# Substitutions in a minibinder against a Planococcaceae group-specific protein

The target was a group-specific protein from Planococcaceae, possibly one domain of it.

Target sequence: MFKELSPNIKSSITRSISQTYEQYMERIDWDEEAYDIEDYLMLWKEYINERALWYETLSAEQKEDPQFHEDMAVRINEVILKMLTDPPSEEQIATIEVLQEELGTHYDYTCKAEATYVENKLMRMKNK

Starting binder: NKDDFLKKLKELKELRKEVEEFAEEQMEAIEGSGKSLKEQVEEVLKIIREIREIQREALRDVLREFKELIKELEEEEEQ

Predicted starting complex, target first:
């Protein structure tokens, strides 16, 4: 079922996942103890029902197909794991270390998306 | 020094490939297991935590070398 979707729809699905995942992780401050995949899925479902044109183009039969739901869950996990394995850039590492030395902080980070969150958080602290 | 920092940064980038392969193997095992969606979600959460710990440890090595490089540069300026 997922394989039958157009490349444009597949690309939109991927972006909906990555954008909502970043929003979710920012909301919980990247706190591993607060992370709940079902909470994330609720955010993603809300997003696609309100804002995803590709979801509006699906037939009722496609939306109710159990294989479609399983395919979406697999795709969501694939996109999230790929985001979590993407390392921070050299520039991010250097920028964060300089900011943390200046501010006296010790925030950890693991991937590019988390590094972006930490950098933004540090910049907000600096500007207070 | 700079060479040590760059070496560690290269190792971090190479680690991404190993972690991606590990994650793909775990995902395939979960998909083929016949487990419920809830059970698959719980296993994905465990995989995510393991990945983050591995990356956290590797990044600490990079940061240690970066801090040593900065210290060396500051000492050269004082001379």

Nothing was measured in a laboratory; every structure and effect described here was computed.

## V to D at position 44, R to V at 49, R to I at 52

The triple substitution was predicted to reduce affinity greatly and gave no reliable complex. Binder V44 had rested against target N77, while R52 had formed salt bridges with target E32 and E114. Losing those charge pairs could have mattered, but no substitution was isolated. The starting binder remained the baseline.

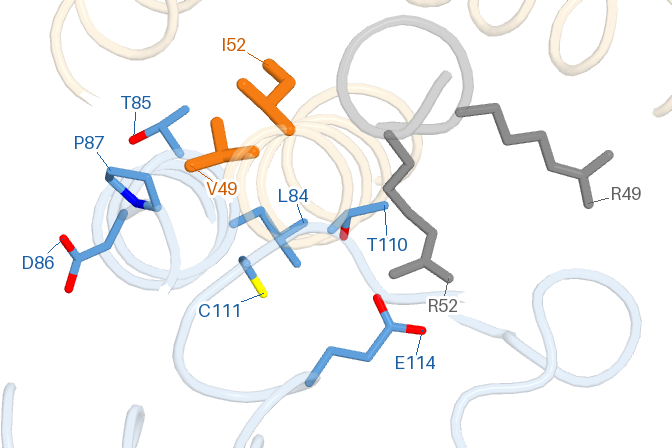
R to I at 52 and R to V at 49, overlaid on the earlier pose near target T110 and E114, with old side chains gray, new ones orange and target residues blue. These views use one predicted model apiece and draw its polar contacts as dashes; some don't hold up in repeat predictions, and the text doesn't count them.

## L to R at position 63

After this substitution, predicted affinity was much higher. Leucine had only grazed the target. Arginine lay against target E97 and Y109, formed salt bridges with E97 and D108, and hydrogen-bonded to the Y107 backbone. A long, positive side chain evidently suited this acidic patch. The design became the baseline.

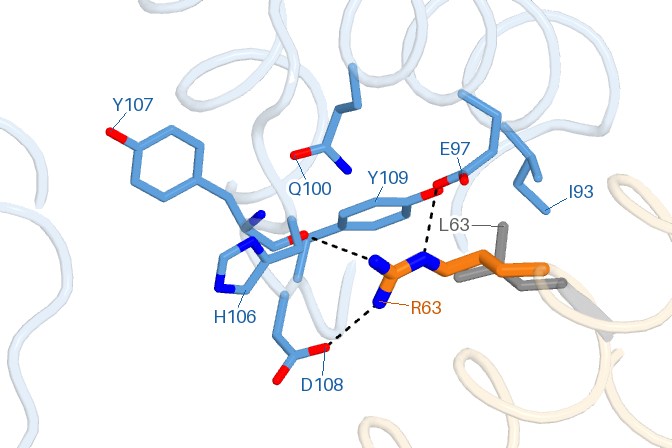
L to R at 63, with target E97, Y107, D108 and Y109.

## V to Q at position 44

With glutamine here, the binder was expected to bind more loosely. Both side chains made only marginal contact with target N77, so the contacts did not explain the decline. Valine was retained.

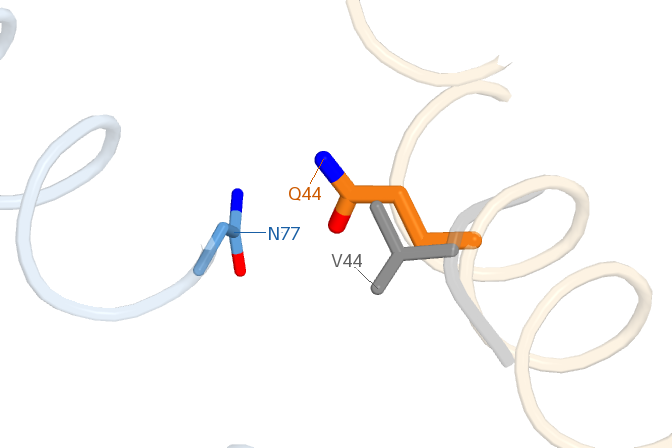
V to Q at 44, with target N77.

## Q to P at position 55

Proline was a strongly affinity-reducing change in the prediction, leaving no credible pose. Glutamine had hydrogen-bonded to the backbone of target L84 and touched T110. Proline lacks a backbone amide hydrogen and probably distorted the binder's second helix. It was rejected.

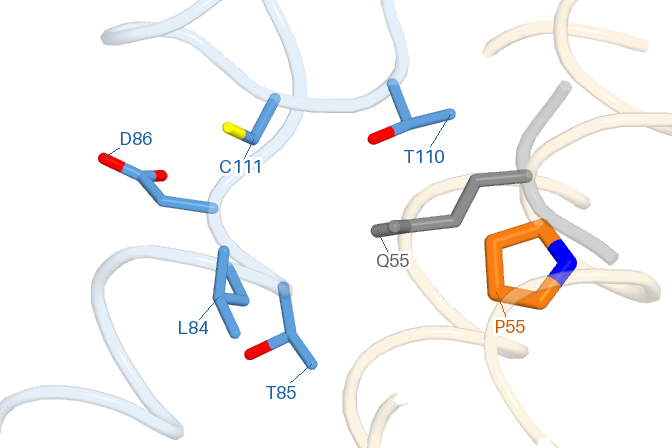
Q to P at 55, with target L84 and T110.

## E to A at position 31

After this loop substitution, computed affinity was higher. Glutamate had brushed target V74, and alanine lightly touched E70 and V74. Removing a negative charge near target E70 and E78 may have eased repulsion. Elsewhere, binder Q55 lost its hydrogen bond, suggesting that bond was dispensable. This design became the baseline.

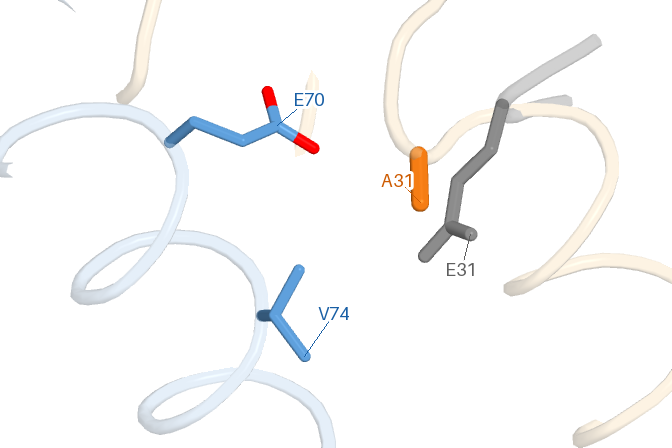
E to A at 31, with target E70 and V74.

## L to K at position 59, R to L at 60, K to R at 67

This design was expected to bind far more loosely, and no dependable complex emerged. Binder L59 had nestled among target P88, I93, Y109 and T110, and R60 had paired with target D108. Placing a charge in a largely nonpolar site and deleting a salt bridge were both plausible causes. The baseline stood.

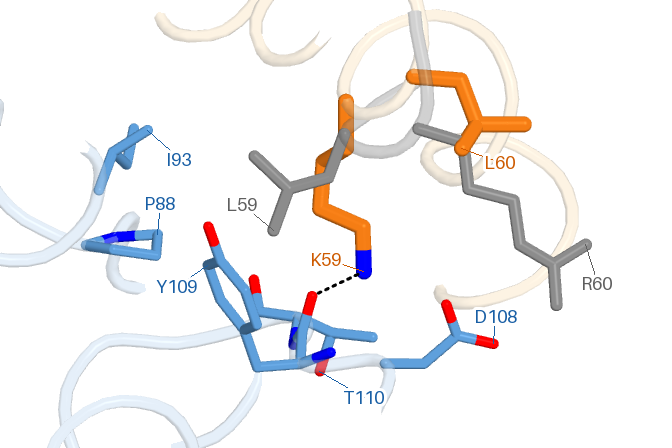
L to K at 59 and R to L at 60, with target P88, I93, D108 and Y109.

## R to A at position 16, L to Q at 37, F to Y at 66

The combination was roughly affinity-neutral in the model. Alanine kept contact with target P87 but gave up arginine's salt bridge to D86. Glutamine lost leucine's packing on target L41, M72, A73 and I76, while tyrosine still met A94 and E97. New salt bridges, from binder E20 to target K82 and binder K67 to target E97, may have compensated. The substitutions were not kept.

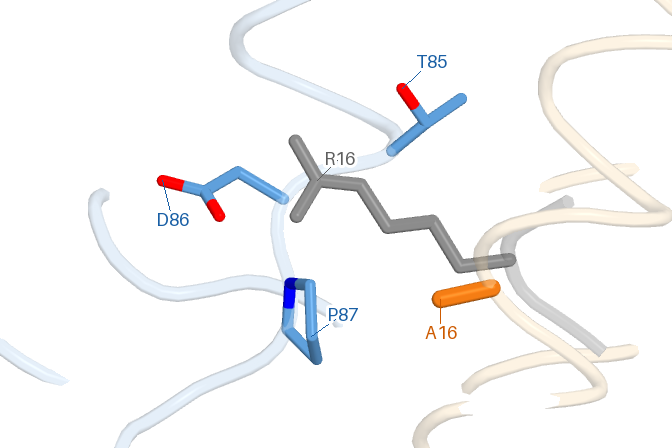
R to A at 16, with target T85, D86 and P87.

## R to M at position 56, L to F at 59, F to Y at 66

After these substitutions, predicted affinity was much lower. Methionine still touched target D108 and T110 but could not replace arginine's salt bridge to E32. Phenylalanine retained leucine's contacts except target T110. Tyrosine at 66 had appeared in a neutral design, making the other two likelier causes, although neither was tested alone. The baseline was unchanged.

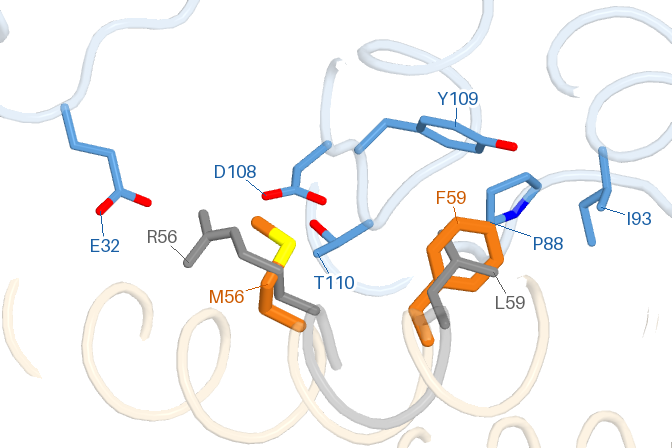
L to F at 59 and R to M at 56, with target E32, P88, I93, Y109 and T110.

## V to Q at position 44, with A31 present

On this baseline, the glutamine variant was again expected to bind more loosely. Valine had packed against target N77, which glutamine scarcely reached, and binder M27 lost contact with target N77 and E78. A compact, nonpolar side chain seemed to fit better, and valine stayed.

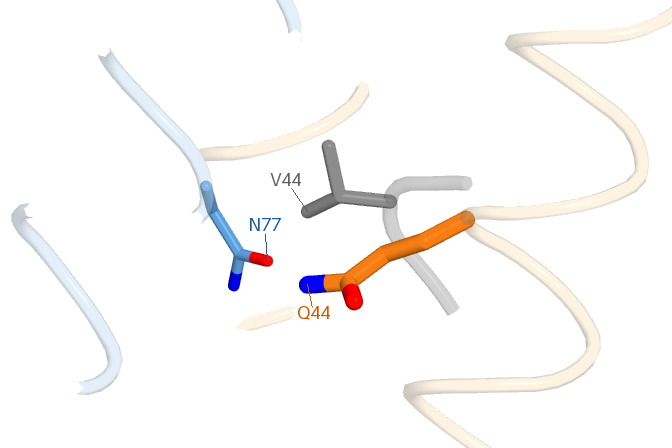
V to Q at 44, beside target N77.

## F to H at position 5, Q to W at 40, I to M at 48

Together these were predicted to be strongly affinity-reducing. Histidine added a hydrogen bond to target E90, and methionine extended isoleucine's contacts with L81 and L84 to N77 and I80. Tryptophan, however, lost glutamine's hydrogen bond to target E70, and its bulk may have shifted the fit. Additional contacts did not ensure improvement, and the design was discarded.

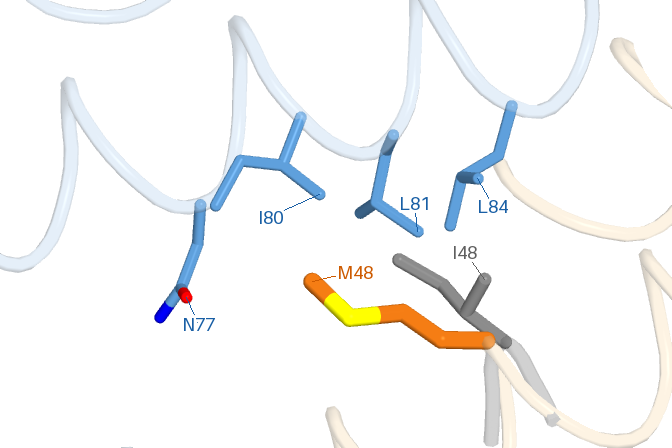
I to M at 48, with target N77, I80, L81 and L84.

## V to R at position 62

After this substitution, modelled affinity was much lower. Arginine gained a salt bridge to target E90 but surrendered valine's packing on I93, and several distant contacts disappeared. Unlike neighboring position 63, this site apparently needed a small nonpolar group. Valine was kept.

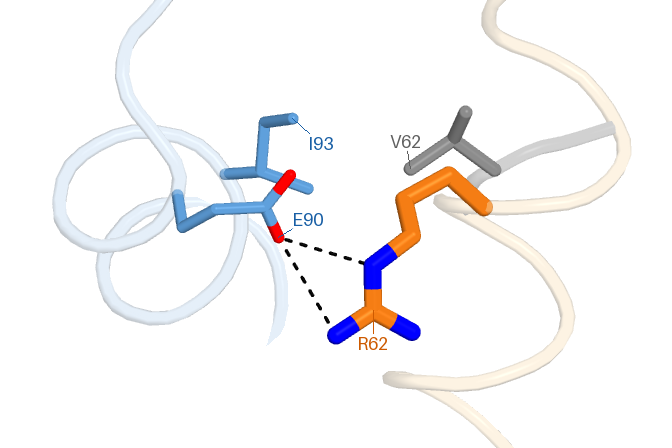
V to R at 62, with target E90 and I93.

## F to H at position 5, Q to V at 40, L to A at 59

This binder was expected to bind much more weakly, with no trustworthy pose. Valine could not reproduce glutamine's hydrogen bond to target E70, and alanine probably underfilled the site beside target P88, I93 and Y109. Binder F5 had also packed on target E90. The effects could not be separated, and the baseline remained.

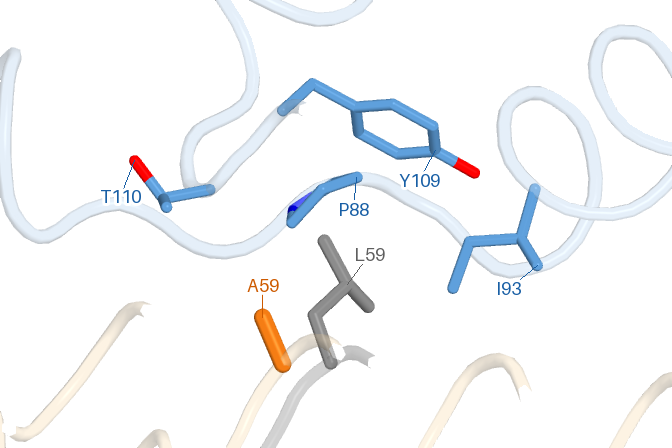
L to A at 59, with target P88, I93, Y109 and T110.

## K to L at position 38

Leucine was an affinity-reducing change in the calculation. Lysine had lain against target I37, E38 and L41 and formed a salt bridge with E38, whereas leucine made no persistent contact. Both reach and charge probably mattered, and lysine was retained.

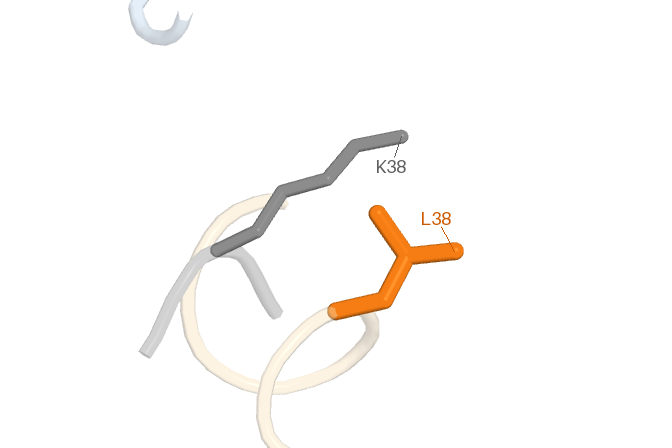
K to L at 38, with the old binder overlaid on the new pose and no target residue close enough to draw.

## M to R at position 27

With arginine in this first-helix position, predicted affinity was far lower. Methionine had packed on target N77, E78 and L81. Arginine formed a salt bridge with E78 but lost L81, suggesting again that a charge pair could not replace nonpolar packing. The substitution was rejected.

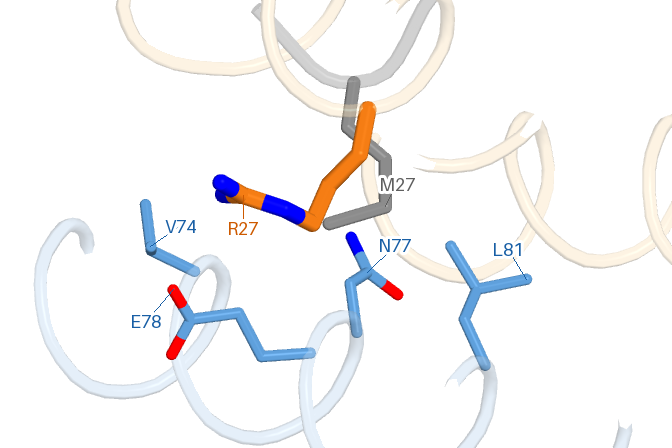
M to R at 27, with target N77, E78 and L81.

## L to Y at position 9, L to N at 45, L to M at 59

After these substitutions, the binder was expected to bind more tightly. Leucine at 9 had packed only on target E90; tyrosine also covered S89 and I93 and hydrogen-bonded to the P88 backbone. Asparagine kept the contact with target Y35, and methionine kept P88, I93 and Y109 while losing T110. Tyrosine offered the most visible explanation, but its contribution was not isolated. All three entered the baseline.

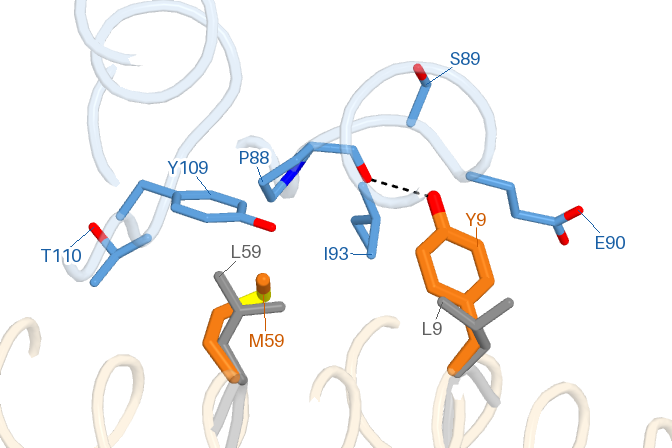
L to M at 59 and L to Y at 9, with target P88, S89, E90, I93 and Y109.

## V to D at position 44

Aspartate was predicted to be affinity-reducing. It did not maintain valine's contact with target N77, and binder R16 lost its salt bridge to target D86. As with glutamine, a polar side chain seemed poorly suited here. Valine remained.

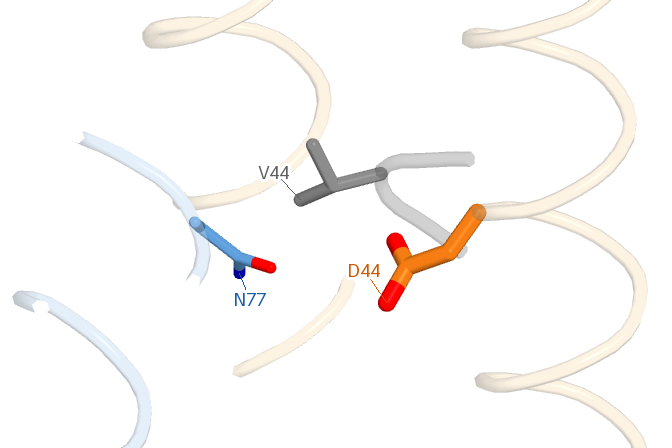
V to D at 44, with target N77.

## E to K at position 42

After this charge reversal, computed affinity was about the same. Glutamate had touched target I37, while lysine turned to E38 and formed a salt bridge. Binder K38 already paired with that residue in the baseline, so a second partner may have added little. The substitution was not adopted.

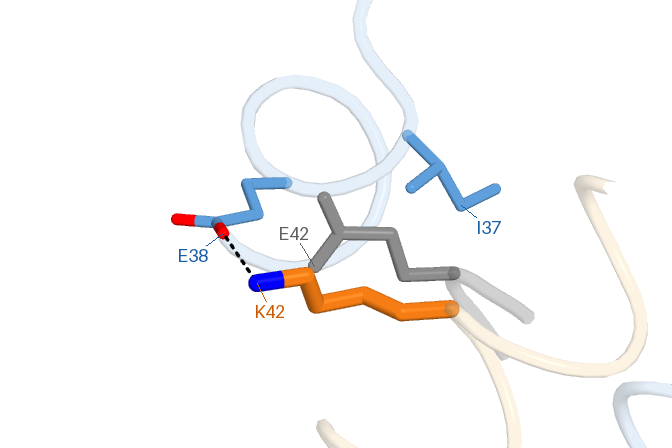
E to K at 42, with target I37 and E38.

## The final design

The best design combined L to Y at 9, E to A at 31, L to N at 45, L to M at 59 and L to R at 63. It was predicted to bind far better than the starting binder, with a confidently modelled interface.

Final binder: NKDDFLKKYKELKELRKEVEEFAEEQMEAIAGSGKSLKEQVEEVNKIIREIREIQREAMRDVRREFKELIKELEEEEEQ

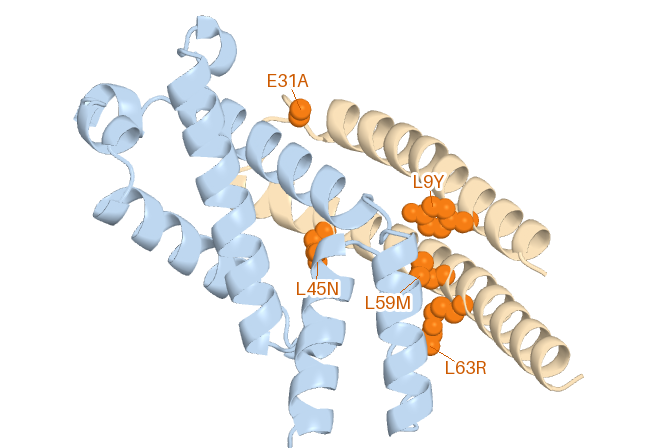
The final complex, with the target pale blue, the binder pale orange and the substituted side chains as orange spheres.

## What the target favored

The predictions favored positive side chains facing the target's acidic residues. Binder R63, between target E97 and D108, was the clearest case, followed by K38 beside target E38. Binder R52, R56 and R60 also formed salt bridges, although they were changed only in combinations. At binder position 31, alanine was preferred to an acid.

Nonpolar side chains were favored at binder M27 against target L81, V44 against target N77 and V62 near target I93. Leucine or methionine at 59 suited the site formed by target P88, I93 and Y109. Binder Y9 and Q40 supplied hydrogen bonds, with support only from combined substitutions.

The predictions argued against proline at helical position 55, polar replacements at 44, and trading nonpolar packing at 27 or 62 for a salt bridge.